# Reshaping a minibinder for a Bacillaceae head-tail connector protein

The target is a head-tail connector protein from Bacillaceae.

Target sequence: MLELAKEYLRVDGNDEDLIIRSLIDTAKQYIKSATNVDYKEDNHAYKMVVLLLTTRWYENRNLVGKNDDLDYTISSMLLQIELDGDSREVN

Starting binder: MNDFEKEAIERFIELMKKEGLTDDEIRANMIIAITLAEVAGASDNPKGRELFKDLALPILKDRSKLIKRLNN

This is the structural model for those sequences.
């Protein structure tokens, strides 16, 4: 997670690792609250929403009002996480 | 739209076809497919672009399986 977020954000060095880890943990809690599904490494939609929230919050200080399709996509992936979590629990 | 994003979208469409989605089902998911390609392409880091594209492929695969399950 941390290295993938840093590659996307083009963050060099380790000076912001604590901040980025904290954003990652916050995103996991947000998704858990929204879907009632715990994070798993093999849940690709979950990983993507964690990364999108982390990068949005990291860069959010600089961005304003551009993301209707991104918001739709995040909401759709949250629904996918919830529905896929139900399917995985049945097994 | 740049060449990376166009290629990623073509791959995403091919994946959805391979998973058995109809043309109507693919069209209904084009906003998500295009958005994921644009998110990947927004990175200035070529490695970051490829990593995000590679993450999007299994998302669309799992989504396609859910669509088939919900439509049956």
């Amino acid at each position: 997670m941390l290295e993938l977020a840093k590659e996307y954000l083009r963050v060099d060095g380790n000076d912001e690792d604590l901040i980025i880890r904290s954003l990652i943990d916050t995103a996991k809690q947000y998704i858990k609250s929204a879907t009632n599904v715990d994070y798993k490494e093999d849940n690709h939609a979950y990983k993507m929403v964690v990364l999108l929230l982390t990068t949005r919050w990291y860069e959010n200080r600089n961005l304003v009002g551009k993301n209707d399709d991104l918001d739709y996509t995040i909401s759709s992936m949250l629904l996918q996480i919830e529905l896929d979590g139900d399917s995985r629990e049945v097994n | 739209m740049n060449d990376f994003e166009k290629e990623a979208i073509e791959r995403f469409i091919e994946l959805m076809k391979k998973e058995g989605l109809t043309d109507d089902e693919i069209r209904a998911n084009m906003i998500i497919a295009i958005t994921l390609a644009e998110v990947a392409g927004a990175s200035d880091n070529p490695k970051g672009r490829e990593l995000f594209k590679d993450l999007a492929l299994p998302i669309l695969k799992d989504r396609s399986k859910l669509i088939k399950r919900l439509n049956n």

Every structure and change in binding described here is a computed prediction, unconfirmed by measurement.

## The binder's loop and flanking helices

Q: The starting binder has no reliably modelled position on the target, so loop residue Asn45 and helix 3 residue Asp62 have no known partners. Quick sanity check on N45R/D62K: predicted gain, loss, or wash?

A: Loss. Both replacements add positive charge, but placement stays uncertain, so contacts offer no explanation.

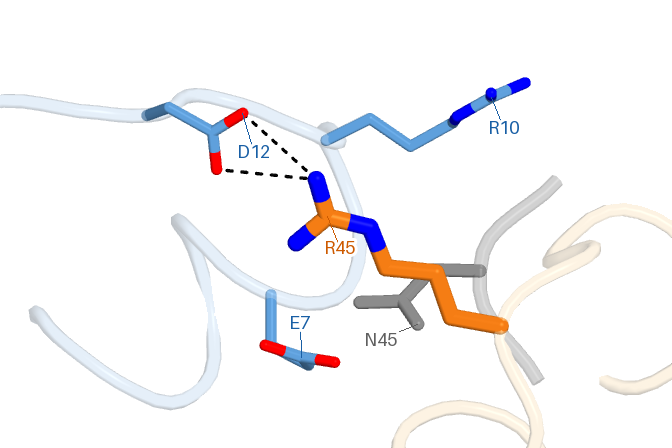
N45R near target Glu7, Arg10 and Asp12, with the old side chain gray, the new one orange and target residues blue. In every panel, a dashed line is a polar contact in that particular model; the description keeps to bonds found in a majority of the models.

Q: Binder Leu36, in helix 2, also lacks established contacts. Does L36F affect predicted binding?

A: It doesn't appear to. The larger aromatic side chain leaves the docking unresolved.

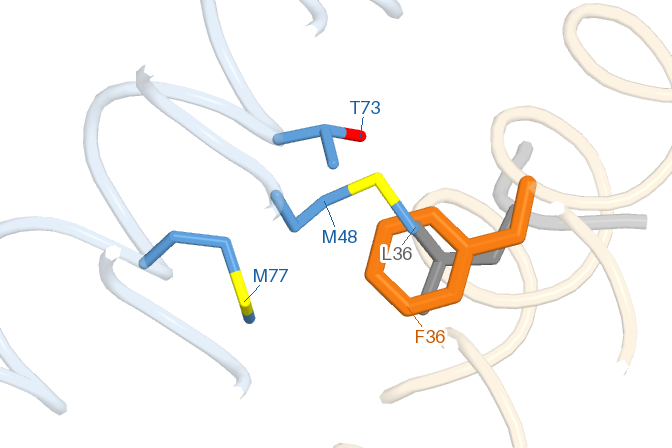
L36F with target Met48, Thr73 and Met77.

Q: N45R/L51N/P58S changes the binder's loop and helix 3, again with no contacts to go on. What happens to predicted affinity?

A: It holds about steady. The more polar binder finds no convincing position either.

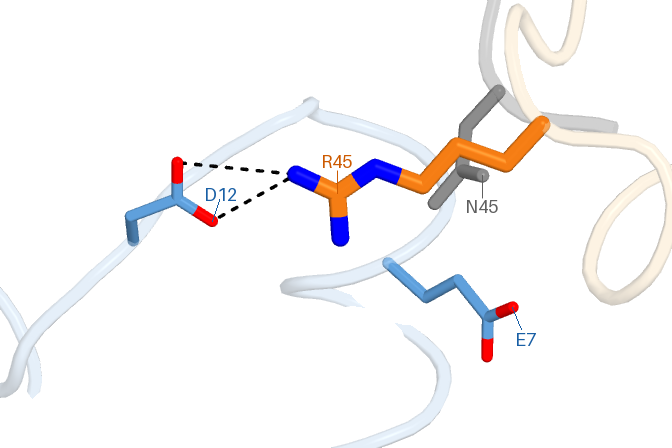
N45R with target Glu7 and Asp12.

Q: Binder Val39, in helix 2, is as unplaced as Asp62. Is V39I/D62L a predicted gain, loss, or wash?

A: Loss. The extra hydrophobic surface brings no dependable interface, and neither replacement can be singled out.

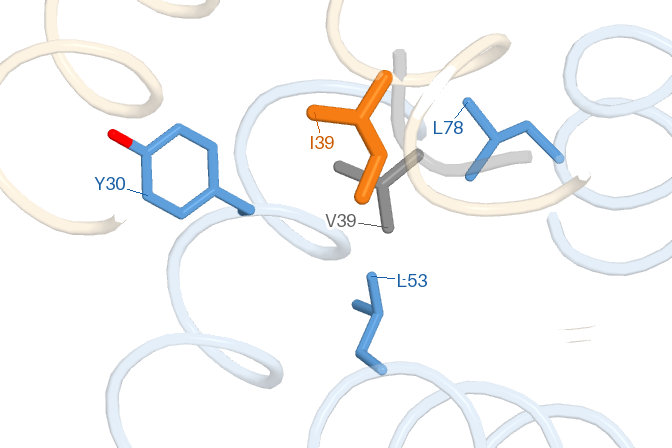
V39I with target Tyr30, Leu53 and Leu78, the old binder laid onto the new pose.

Q: Binder loop neighbours Asp44 and Asn45 have no assigned partners. Tell me whether D44Y/N45D affects modelled binding.

A: It seems to: binding weakens, with no trustworthy pose to show why. The starting design remains the current lead.

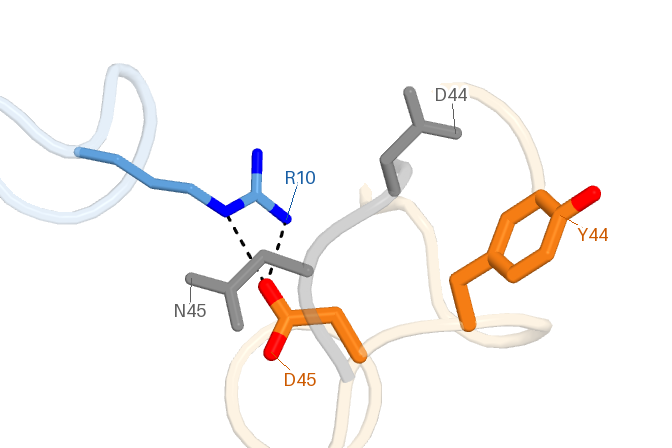
D44Y/N45D with target Arg10, the old binder laid onto the new pose.

## Along binder helix 3

Q: Binder Ile59 is a bulky, branched helix 3 residue with no established contacts. Describe the change in predicted affinity from I59A.

A: Predicted affinity rises, and this becomes the current lead. The binder now docks convincingly, with Ala59 against target His44 and its backbone hydrogen-bonded to target Gln80. A small side chain probably lets the helix approach more closely.

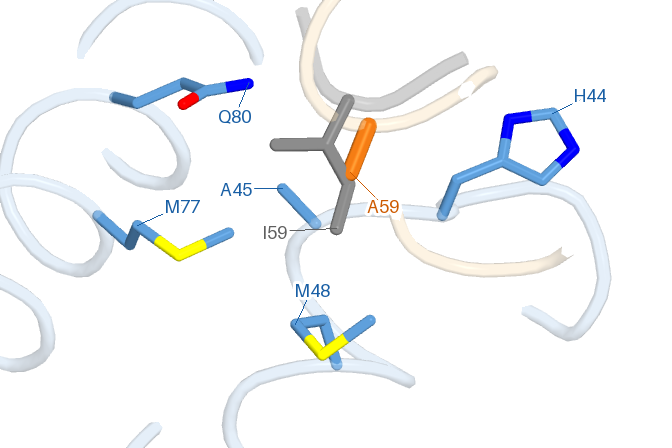
I59A among target His44, Ala45, Met48, Met77 and Gln80.

Q: Binder Phe52 nestles among target Tyr8, Met48, Leu51 and Leu52. Binder Asp62 forms a salt bridge with target Arg88, though it also lies near the like-charged Asp84. F52Y/D62N: predicted gain, loss, or wash?

A: A large loss, and the docking turns uncertain again. Tyrosine may push a hydroxyl into a greasy patch, while asparagine gives up the charge needed for the salt bridge. Either could be responsible.

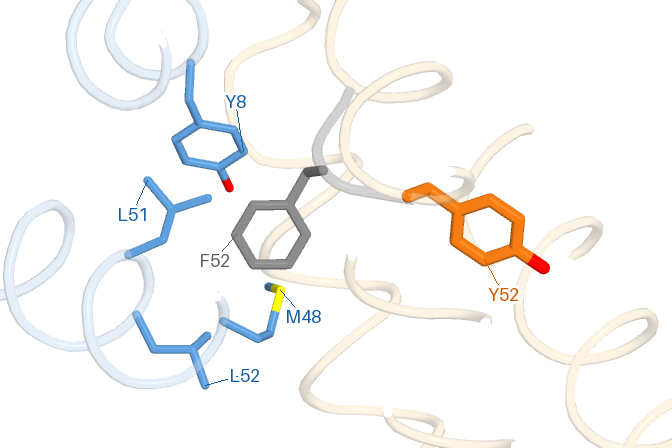
F52Y with target Tyr8, Met48, Leu51 and Leu52.

Q: Binder Arg63 hydrogen-bonds to target Ser76, including its backbone, and to Gln80, which it also rests against. Does R63Y alter predicted binding?

A: It seems to: binding weakens sharply, and no reliable pose survives. A rigid tyrosine probably cannot reproduce arginine's reach and spread of hydrogen-bond donors.

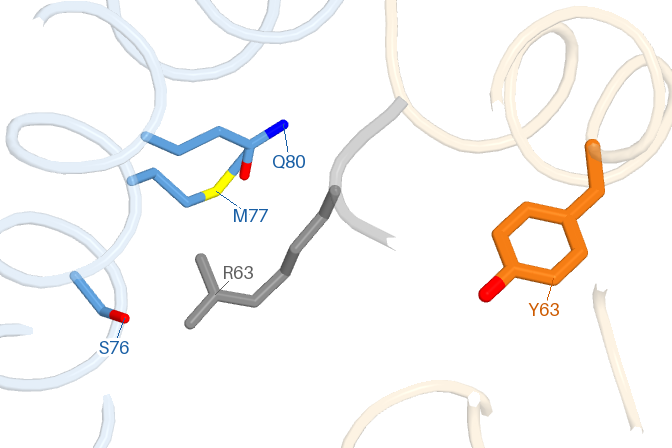
R63Y with target Ser76, Met77 and Gln80, the variant laid onto the earlier design's pose.

Q: Binder Pro58 touches target His44, while Ile34 in helix 2 and Asp54 in helix 3 make no lasting target contact. How does predicted affinity respond to I34K/D54E/P58A?

A: It rises, and all three replacements join the current lead. Ala58 still touches His44, and Lys34 and Glu54 stay uninvolved. Elsewhere, binder Ile32 meets target Ser76, binder Thr35 hydrogen-bonds to target Thr73, and binder Leu66 reaches target Asp84, although binder Arg69 loses its hydrogen bond to target Ser87. Removing a proline may relax helix 3, but this step cannot separate the contributions.

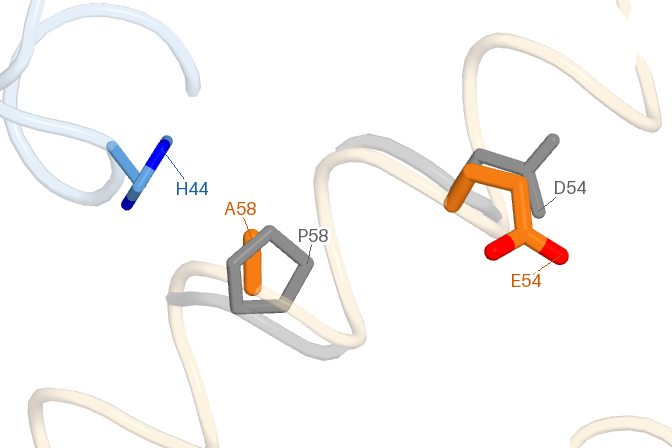
D54E/P58A with target His44.

Q: Binder Phe52 sits in its hydrophobic patch, and binder Ala56 just grazes target Met48. Is the prediction for F52M/A56F a gain, loss, or wash?

A: Loss. Met52 keeps target Tyr8 and Leu51 and adds Leu4, but drops Met48 and Leu52, while Phe56 leans on Met48. Binder Ile32 and Arg63 pick up target Met77, but the Ile32 contact with Ser76, the Thr35 hydrogen bond and binder Leu36's contact with target Leu52 disappear. Relocating the aromatic ring may displace helix 2.

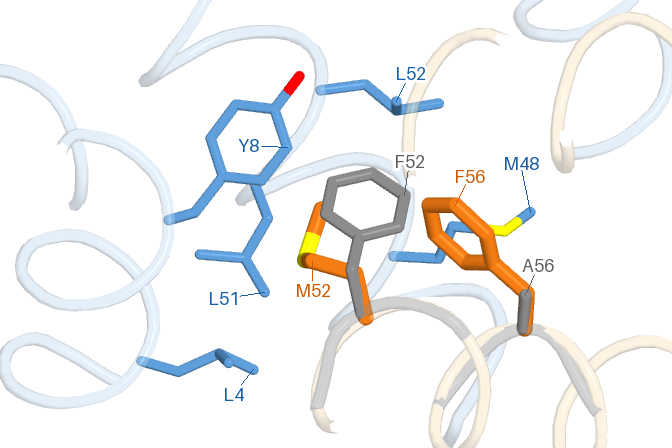
F52M/A56F with target Leu4, Tyr8, Met48, Leu51 and Leu52.

## Where binder helix 2 meets the loop

Q: Binder Val39 touches target Tyr8 and Leu52 and hydrogen-bonds to Tyr8 through its backbone. Binder Asp44 forms a salt bridge with target Arg10. Tell me whether V39E/D44E affects modelled binding.

A: It seems to: binding improves, and both are carried forward. Glu39 keeps the backbone bond and lies against target Leu52 and Leu70. Glu44 only brushes Arg10, while binder Arg69 regains its bond to Ser87. The Arg10 salt bridge therefore looks dispensable.

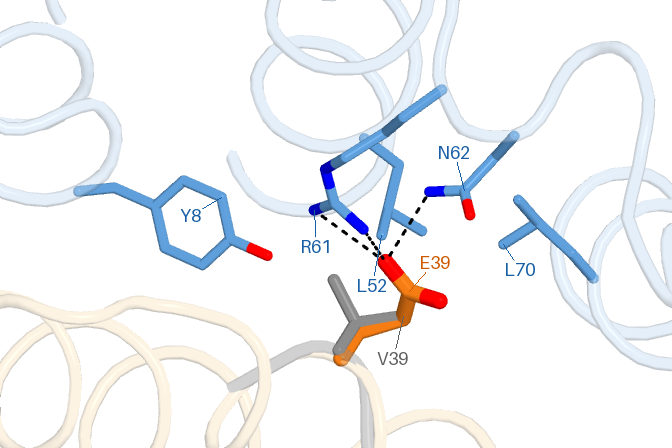
V39E with target Tyr8, Leu52, Arg61, Asn62 and Leu70.

Q: Binder Glu38 has no persistent partner, Glu44 skims target Arg10, and Leu55 rests on target His44, Lys47 and Met48. Describe the change in predicted affinity from E38W/E44I/L55I.

A: It falls steeply. Trp38 finds no partner, Ile44 presses on Arg10, and Ile55 trades His44 for target Leu4. Binder Phe52 also loses target Leu51. Isoleucine's branching near the backbone may disturb the central packing, though the other replacements could share the blame.

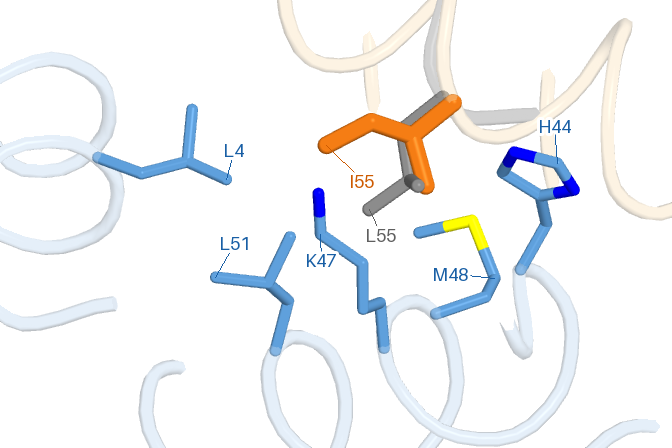
L55I with target Leu4, His44, Lys47, Met48 and Leu51.

Q: Binder Glu39 contacts target Leu52 and Leu70, with its backbone bonded to Tyr8. Quick check on the reversal E39V: predicted gain, loss, or wash?

A: Loss. Valine keeps the backbone bond and Leu52, but swaps Leu70 for packing against Tyr8. This isolates a preference for glutamate, perhaps because it reaches farther or suits a helix better.

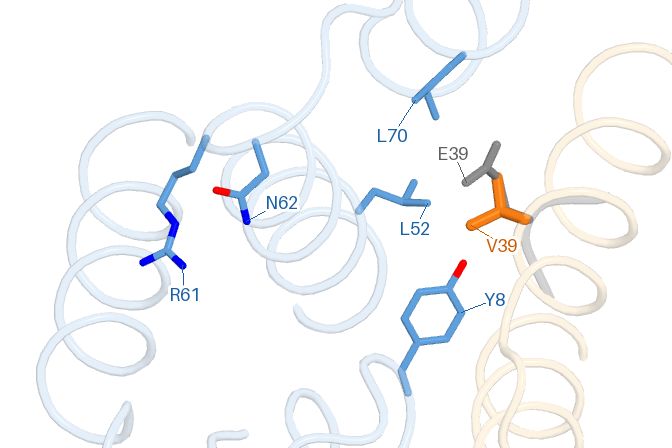
E39V with target Tyr8, Leu52, Arg61, Asn62 and Leu70.

Q: Neither binder Glu38 nor Ser64, in helix 3, holds onto the target. Does E38K/S64A affect predicted binding?

A: It seems to: binding improves, giving a new current lead. Neither new residue makes a lasting contact, so the interface doesn't explain it. Overall charge or alanine's preference for helices might.

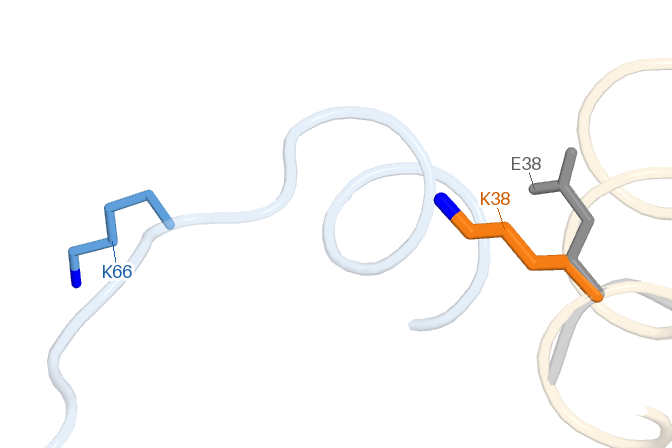
E38K with target Lys66.

## From the binder's loop into helix 3

Q: Binder Ser43, in the loop, lies against target Tyr8 and hydrogen-bonds to its backbone. Binder Ala59 meets target His44 and Gln80. What happens to predicted affinity with S43F/A59T?

A: It drops sharply, and the binder can no longer be placed reliably. Phenylalanine lacks serine's hydroxyl, and threonine restores branching where isoleucine fared worse than alanine. Crowding at either site is plausible.

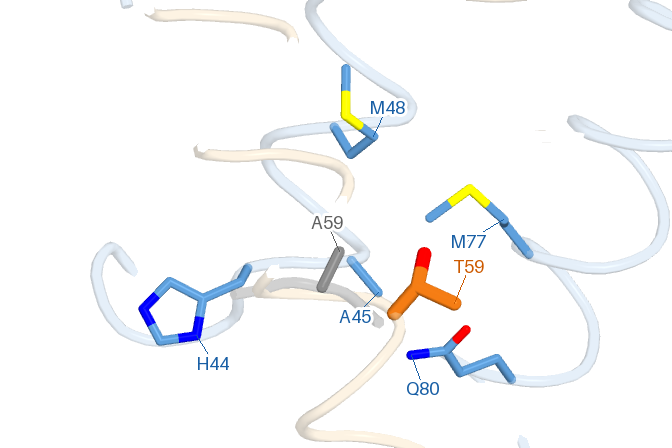
A59T with target His44, Ala45, Met48, Met77 and Gln80, the variant laid onto the earlier design's pose.

Q: Binder Ala58 touches target His44, and binder Arg63 bonds to target Ser76 and Gln80. A58Y/R63Y: predicted gain, loss, or wash?

A: A large loss. Tyr58 still meets His44 and Tyr63 rests on Gln80, but arginine's hydrogen bonds are gone. R63Y alone was already very costly, so this says little about Tyr58.

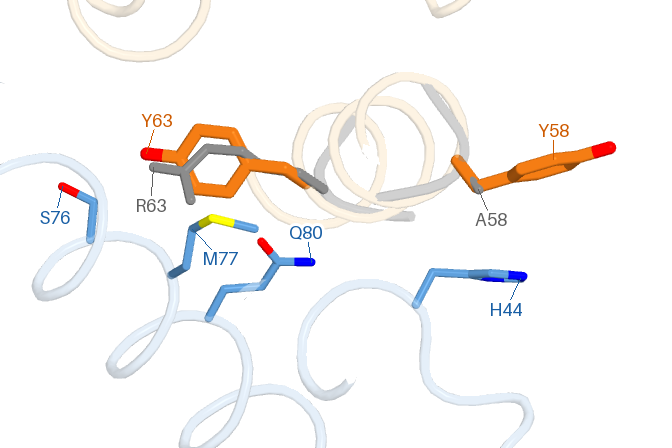
A58Y/R63Y with target His44, Ser76, Met77 and Gln80.

Q: Binder Leu51 covers target Leu4 and Glu7, while binder Leu66 spans target Gln80, Leu83 and Asp84. Tell me whether L51E/L66I affects modelled binding.

A: It seems to: binding weakens. Glu51 keeps Leu4 but brings a negative charge close to Glu7. Ile66 loses Gln80, and binder Arg69 loses its salt bridge with Asp84. Repulsion and poorer packing may both contribute.

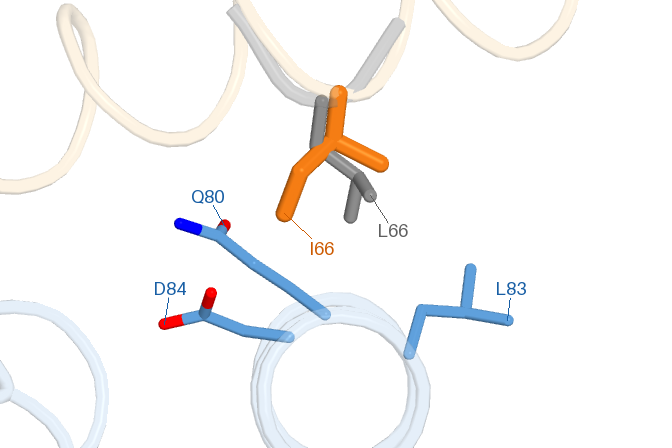
L66I with target Gln80, Leu83 and Asp84.

Q: Binder Gly48, early in helix 3, makes only glancing contact with target Glu7 and Tyr8. Describe the change in predicted affinity from G48H.

A: It falls steeply. His48 presses against both residues, but binder Ser43 loses its hold on Tyr8 and binder Asn45 loses its hydrogen bond to the Glu7 backbone. The ring probably wedges the loop away from the target.

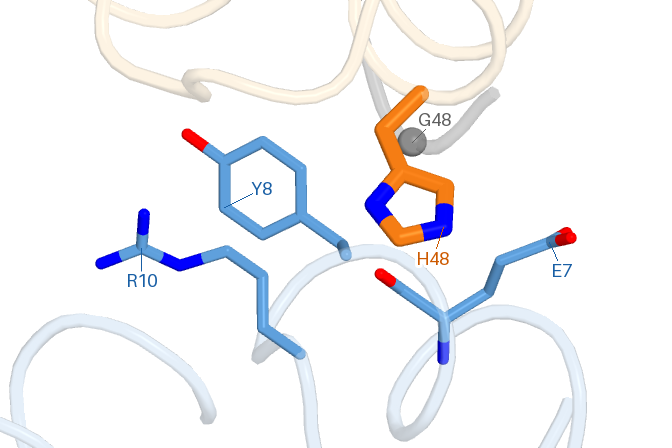
G48H with target Glu7, Tyr8 and Arg10.

## What this target wants from a binder

The best design carries I34K/E38K/V39E/D44E/D54E/P58A/I59A/S64A. It has a confidently modelled interface and is predicted to bind far better than the start.

Final binder: MNDFEKEAIERFIELMKKEGLTDDEIRANMIIAKTLAKEAGASENPKGRELFKELALAALKDRAKLIKRLNN

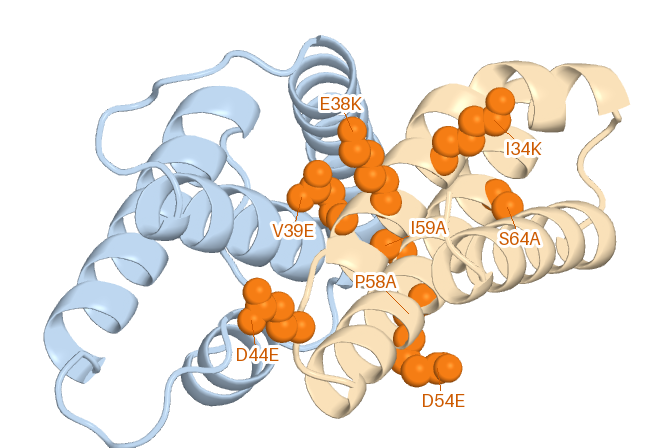
The whole final complex, with the target pale blue, the binder pale orange and side chains that differ from the start as orange spheres.

The predictions favor a hydrophobic centre, with binder Phe52 against target Tyr8, Met48, Leu51 and Leu52, flanked by leucines at binder positions 36, 51 and 55. Along helix 2, binder Ile31, Ile32 and Thr35 cover the target's Asp69 to Thr73 stretch, and glutamate beats valine at position 39.

They also favor small residues where the chains come close: alanine at binder position 59 beside target His44, and glycine at 48, which appears to let binder Ser43 and Asn45 bond to the backbone of target Tyr8 and Glu7.

Farther along helix 3, the models favor keeping Arg63 for its hydrogen bonds to target Ser76 and Gln80. Around it, binder Asp62 pairs with target Arg88, binder Arg69 with target Asp84, and binder Leu66 lies against target Leu83, though these positions are not tested individually.

The clearest things to avoid are bulk at binder positions 48 and 59 and tyrosine at 63. Combined replacements also caution against altering Phe52, branching at 55, or placing an acid at 51 beside target Glu7.